The target is a DUF3343 domain-containing protein from Clostridium, or possibly one domain of it: MDKYYILVFNNTHEAMKAESVCKSEKIKPTMMPTPSYITKSCGISLKVDEIQFKNVKELINNEKFTIKSIYLKDKTSYCEVSI

The starting design is a 94-residue minibinder: GEEEEEEELEKIIRRIVRLLKRYGYDRFIEELEEIAKLIKKAIRKGKMTYEEAINLLKSFFKELKEAAKGGDPEKIIRVLFRYLRELFRELLRQ

Predicted complex (target, then binder):
Amino acid sequence: MDKYYILVFNNTHEAMKAESVCKSEKIKPTMMPTPSYITKSCGISLKVDEIQFKNVKELINNEKFTIKSIYLKDKTSYCEVSI
Amino acid sequence: GEEEEEEELEKIIRRIVRLLKRYGYDRFIEELEEIAKLIKKAIRKGKMTYEEAINLLKSFFKELKEAAKGGDPEKIIRVLFRYLRELFRELLRQ
């Protein structure tokens, strides 16, 4: 799977809250190291499959947890996305 | 006394920092600093003794060392999260 979303957080509390909320909604994000080019952020990010991102986006828009930024990883490229 | 226990706490934290750097996991030092901050907060609020904190950090060091040898950063992250969750739970305990 070459295409996925990366949720980036300001701190570990945000990352832990996001993981907890996702699990309670039966969404299984994968924990991953934050890509090194993303600075001033928590070193822990959440990887979310493209299929599940629609549900995750809804949780963020309903303020169930807080994030700093979202990146779309497509093969070798990264781009920040807005929701 | 208390100052000697605080020094022992800092010694273990420094050992964990060296462990992370040795295995190339410098990027998780901020998470380690958060764990250290939560331990100190738990002690200050009377939720944890220095003895309990020292034992917690020794266990944390052991688990991190084992995870680091595996070369899988997800294992490191899993250990970090488990200890962070335990510390948040202690701070919220009434």

The site on the target combines a helix carrying T12, H13, M16 and E19, a hydrophobic patch of strand residues M31, M32, P33 and I44, and loops around T34 and G43. The binder meets it with helix 2 (R27, F28, E31) and helix 4 (P73, I77, R78, F81, L84, R85, F88). Each step alters the incumbent, the best design so far. All structures here are computed, and every verdict on binding is a prediction drawn from them, not a measurement.

Q: What happens with E31->L and E34->K, both on binder helix 2?

A: Predicted affinity decreases, and the starting design stays. Binder E31 touches target T12 and I44 and hydrogen-bonds to the G43 backbone, while E34 grazes T12. Leucine cannot make that bond, which may matter, but the variant has no reliable placement to inspect.

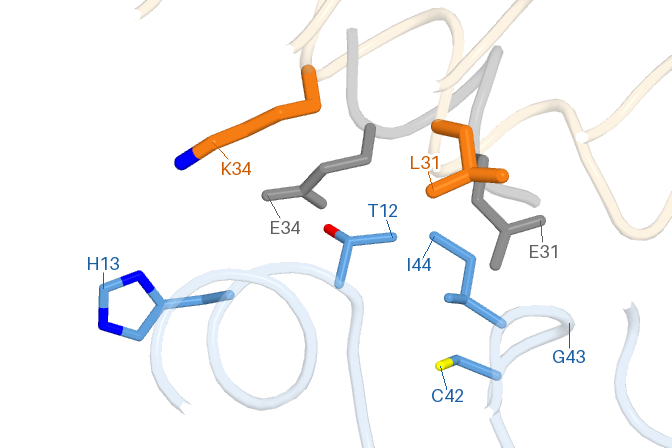
E31->L and E34->K, with old side chains in gray, new ones in orange, and target T12, H13, C42, G43 and I44 in blue. Only one of the repeated predictions is pictured each time, with dashes for its possible hydrogen bonds; the text follows the consensus of the predictions, so the two can differ.

Q: What about R78->K and F88->M on helix 4?

A: Predicted affinity holds about level, so neither is kept. Lysine rests on target M31 as arginine does, and methionine takes over phenylalanine's contact with target H13 and M16.

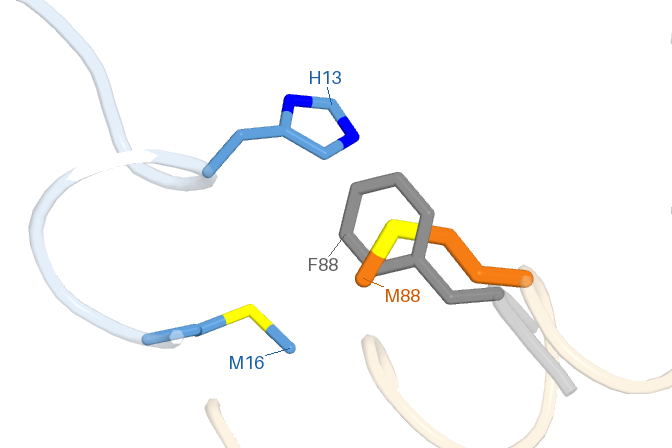
F88->M beside target H13 and M16.

Q: How does the design respond to E31->N, E34->D, L84->Y and R85->K?

A: Predicted affinity increases greatly, making this the incumbent. Binder N31 keeps the bond to the target's G43 backbone and adds one to T12. D34 bonds to both the side chain and backbone of T12, which E34 only grazes. Y84 adds target H13 to leucine's contacts with T12 and M16, while K85 stays on M16 but lacks arginine's salt bridge to E19. Elsewhere, binder E74 gains target M31, and F88 leaves M16. The bonds around T12 and the broader aromatic contact are plausible causes, though no change is isolated.

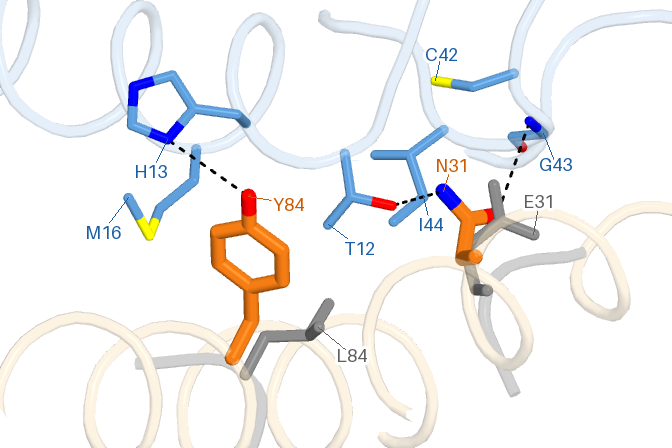
E31->N and L84->Y among target T12, H13, M16, G43 and I44.

Q: What follows from D34->N, P73->R, I77->L and Y84->M?

A: There is a large decrease in predicted affinity, and the incumbent stands. Binder D34's bonds to target T12 are at stake, along with the packing of P73 on target P33, I77 on the strand patch and Y84 on the target helix. The variant's position is too uncertain to show which change matters.

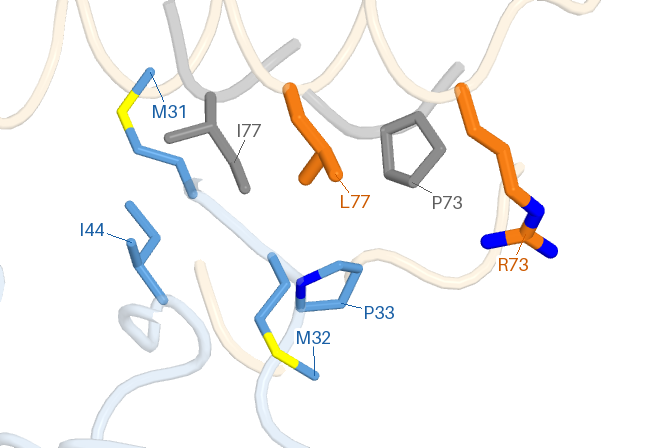
I77->L and P73->R, laid onto the incumbent's pose, near target M31, M32, P33 and I44.

Q: Suppose the changes are D34->T and Y84->H?

A: Predicted affinity decreases sharply, and both are dropped. Threonine removes the charge beside target T12, and histidine offers a smaller ring to T12, H13 and M16. Either could loosen the hold on that helix, but no dependable pose confirms it.

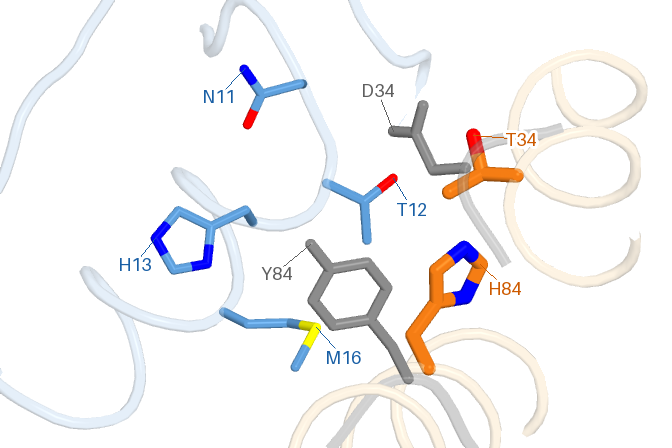
Y84->H and D34->T with target N11, T12, H13 and M16.

Q: How do F28->H and N31->Y fare on helix 2?

A: They bring a steep decrease in predicted affinity and are discarded. In the incumbent, F28 covers target P33, G43 and I44, and N31 bridges T12 and G43. The variant cannot be placed with confidence; perhaps tyrosine is too bulky for that bridge, or histidine too polar for the patch.

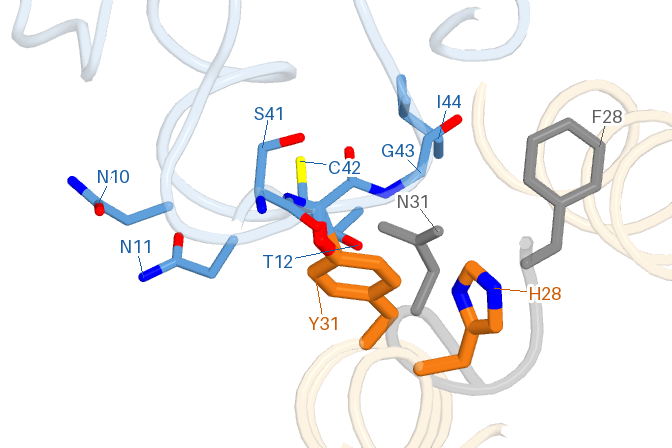
N31->Y and F28->H near target T12, C42, G43 and I44.

Q: What comes of I77->V, Y84->L, K85->R and F88->H, all on helix 4?

A: Predicted affinity decreases greatly, leaving the incumbent in place. Binder V77 stays on the strand patch and adds target P33, and R85 trades M16 for a salt bridge to E19. L84 and H88 both lose target H13, with H88 shifting to M16. Binder F28 also loses target I44, R78 loses M31, and E74 moves from M31 to P33. Uncovering H13 is one possible cause among several.

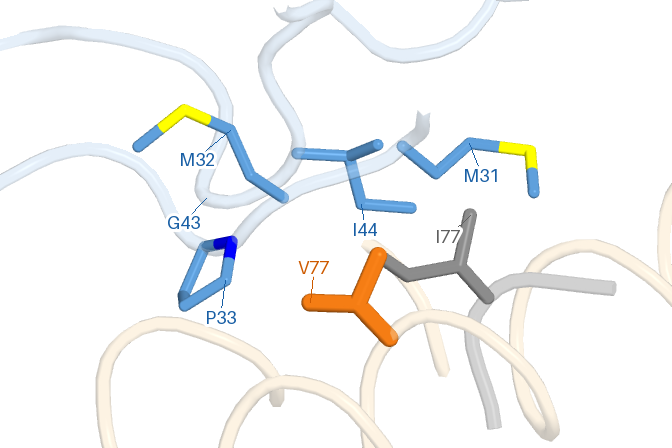
I77->V against target M31, M32, P33 and I44.

Q: Where do D34->I and E74->A lead?

A: They lead to a large decrease in predicted affinity and are not kept. Isoleucine cannot reproduce D34's side-chain bonds to target T12, and alanine has little of E74's reach toward target M31. Without a trustworthy pose, both explanations remain inferences.

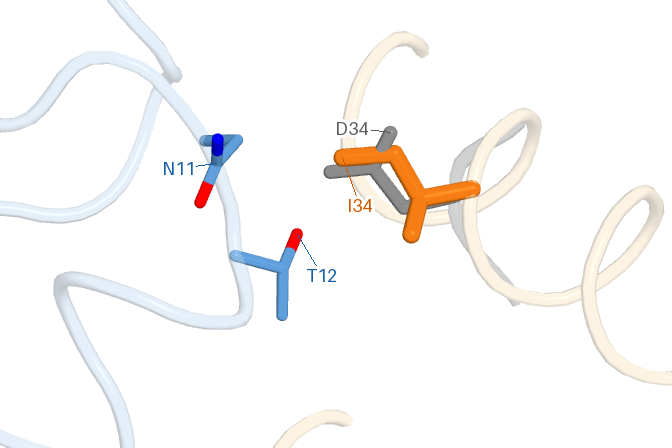
D34->I, laid onto the incumbent's pose, beside target N11 and T12.

Q: What does D34->E do by itself?

A: Predicted affinity is about unchanged, and D34 stays. Glutamate makes the same bonds to target T12 and also touches N11. With N31 present in the binder, either acid appears to serve.

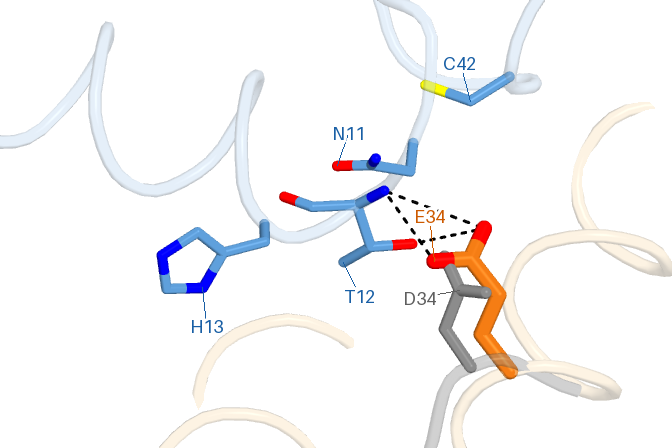
D34->E with target N11, T12, H13 and C42.

Q: What if helix 4 takes F81->L and K85->V?

A: A large decrease in predicted affinity follows, and neither is kept. Binder F81 spans target A15, M16, E19, M31 and I44, and K85 lies against M16. The variant has no reliable placement. Valine's short reach, missing charge or poor fit to helices could matter, as could losing the ring at 81.

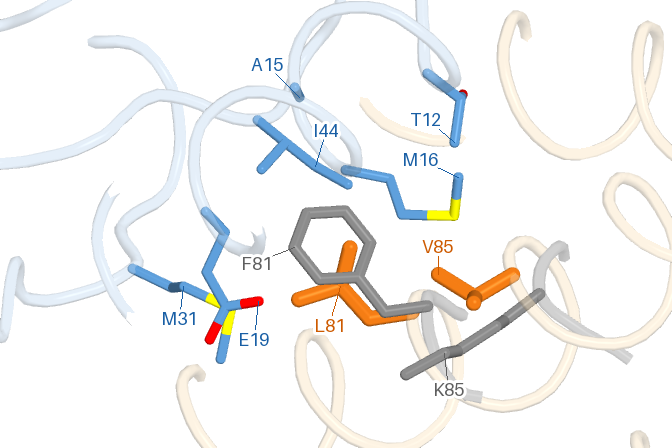
F81->L and K85->V, laid onto the incumbent's pose, near target A15, M16, E19, M31 and I44.

Q: And E74->A by itself, on helix 4?

A: Predicted affinity decreases, so E74 stays. Alanine makes no lasting contact where glutamate touches target M31, and binder R78 leaves M31 too. Binder I77 gains target P33, while K85 pairs with target E19 but nears the like-charged K23. These mixed shifts do not settle the cause.

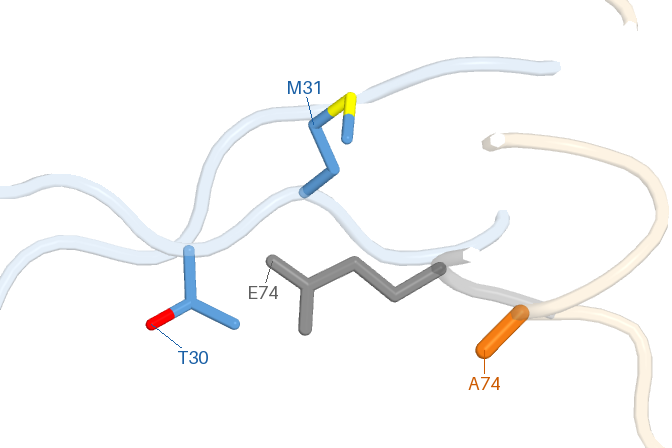
E74->A beside target T30 and M31.

Q: What is the effect of F81->A alone?

A: Predicted affinity increases, and A81 joins the incumbent. Alanine keeps target M16 and M31 but gives up A15, E19 and I44. Binder K85 gains a salt bridge to target E19, and E74 and I77 reach target P33. Meanwhile binder E74 and R78 leave M31, and F28 leaves I44. Removing the ring may let helix 4 settle differently, so a widely touching side chain is not necessarily the best fit.

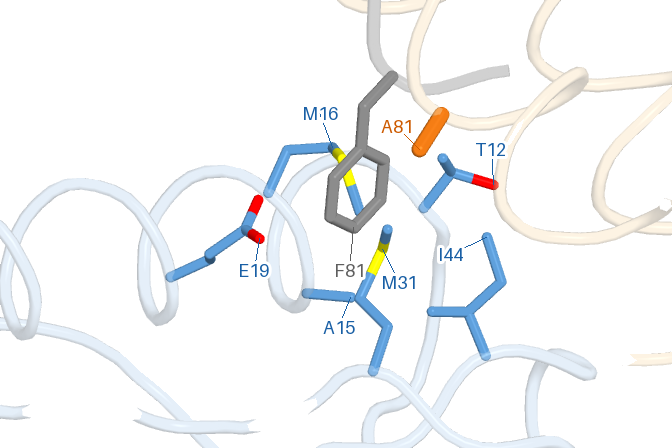
F81->A among target A15, M16, E19, M31 and I44.

Q: How about F28->L on helix 2 with L80->V on helix 4?

A: This step decreases predicted affinity greatly and is discarded. Leucine touches target G43 as phenylalanine does, and position 80 only brushes target I44 either way. Binder R27 switches its bonding from target T34 to I38 and S41, and E74 loses P33. The direct contacts explain little; the smaller side chains might disturb the binder's own packing.

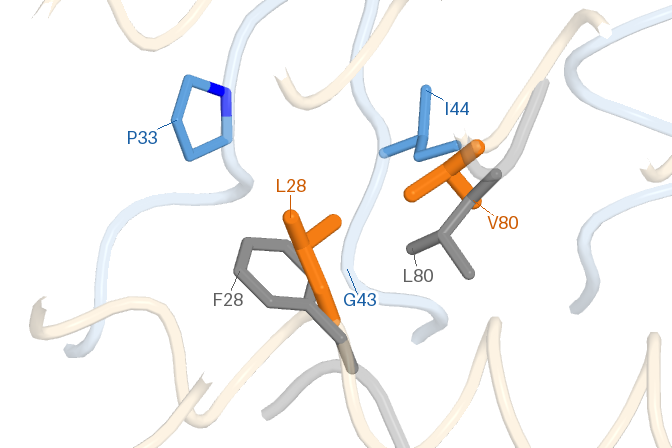
F28->L and L80->V near target P33, G43 and I44.

Q: What results from I77->A and A81->Q?

A: Predicted affinity decreases steeply, and the incumbent stands. Binder I77 covers target M31, M32, P33 and I44, whereas alanine reaches only M31. Q81 keeps target M16 and M31 and adds a hydrogen bond to E19, and binder R27 gains contact and a backbone bond with target G43. The lost hydrophobic cover may outweigh those gains, though renewed bulk at 81 could also cost.

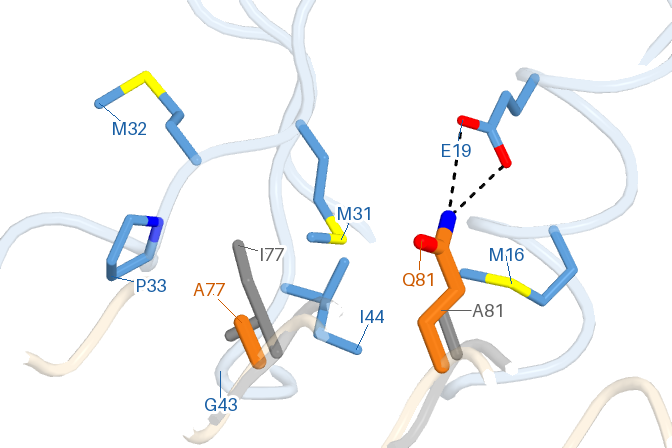
I77->A and A81->Q with target M16, E19, M31, M32, P33 and I44.

Q: Where do R27->K, F28->Y, Y84->F and F88->D leave the design?

A: Predicted affinity hardly moves, and none is carried forward. Binder K27 exchanges arginine's bond to the target's T34 backbone for bonds to the P35 and I38 backbones, while touching T34 and G43. Y28 stays on target G43, F84 still covers T12, H13 and M16, and D88 only skims H13, where phenylalanine rests. This suggests the ring at 84 matters more than its hydroxyl.

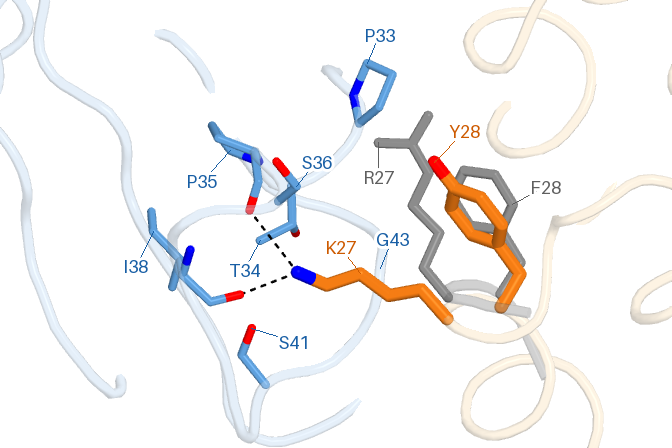
R27->K and F28->Y near target P33, T34, P35, I38 and G43.

Q: What does R27->Q do alone?

A: Predicted affinity stays much the same, and R27 remains. Glutamine loses the bond to the target's T34 backbone and merely brushes P33, T34 and G43, while binder E74 leaves P33. That bond appears dispensable.

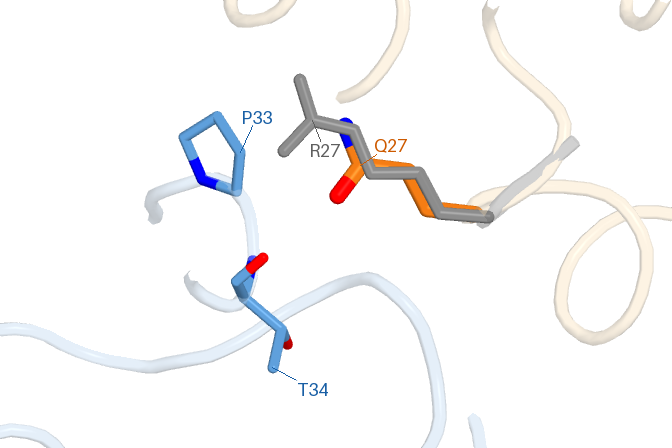
R27->Q beside target P33 and T34.

Q: What happens with E30->S and N31->D on helix 2?

A: There is no clear shift in predicted affinity, so the incumbent holds. Binder E30 rests on target C42, whereas serine only grazes S41, C42 and G43. D31 keeps the bonds to target T12 and G43 and touches C42 instead of I44, and binder Y84 gains a hydrogen bond to H13. Preserving the T12 to G43 bridge may explain the tolerance.

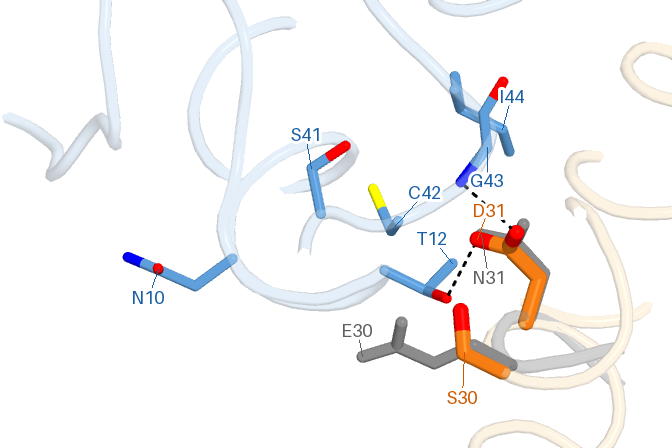
N31->D and E30->S with target T12, S41, C42, G43 and I44.

Q: Suppose E30->S comes with F60->L on helix 3?

A: Predicted affinity increases, and both are kept. Serine again trades glutamate's contact with target C42 for a light touch on that loop, and neither residue at 60 has a lasting contact with the target. The contacts do not explain the gain, and neither change is tested alone.

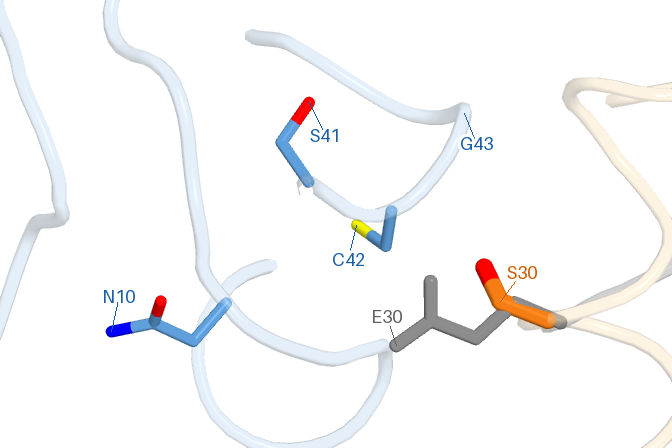
E30->S near target N10, S41, C42 and G43.

This is the best design overall, with predicted affinity far above the start and a confidently modelled interface. It carries E30->S, E31->N, E34->D, F60->L, F81->A, L84->Y and R85->K: GEEEEEEELEKIIRRIVRLLKRYGYDRFISNLEDIAKLIKKAIRKGKMTYEEAINLLKSLFKELKEAAKGGDPEKIIRVLARYYKELFRELLRQ

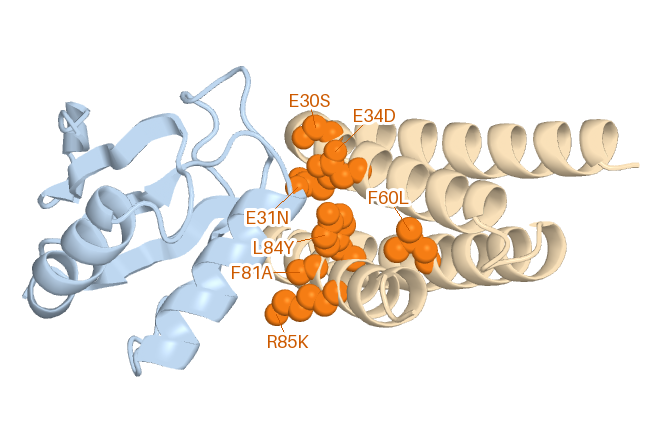
The whole final complex, with the target pale blue, the binder pale orange, and side chains that differ from the start as orange spheres.

Against this target, the predictions favor polar bonding from binder helix 2 and hydrophobic packing from helix 4. On helix 2, they favor asparagine, or perhaps aspartate, at 31 to bridge target T12 and G43, an acid at 34 to bond with T12, and an aromatic ring at 28 beside G43. On helix 4, they favor isoleucine at 77 over the strand patch, alanine over phenylalanine at 81, and tyrosine or phenylalanine at 84 across target T12, H13 and M16. Glutamate is preferred to alanine at 74, and lysine at 85 can reach target M16 and E19. Binder positions 27 and 88 look tolerant.

The predictions disfavor designs with bulky or hydrophobic residues at 31, no acid at 34, or smaller side chains at 28, 77 and 84. Those warnings come from combined changes, so each position's share is an inference.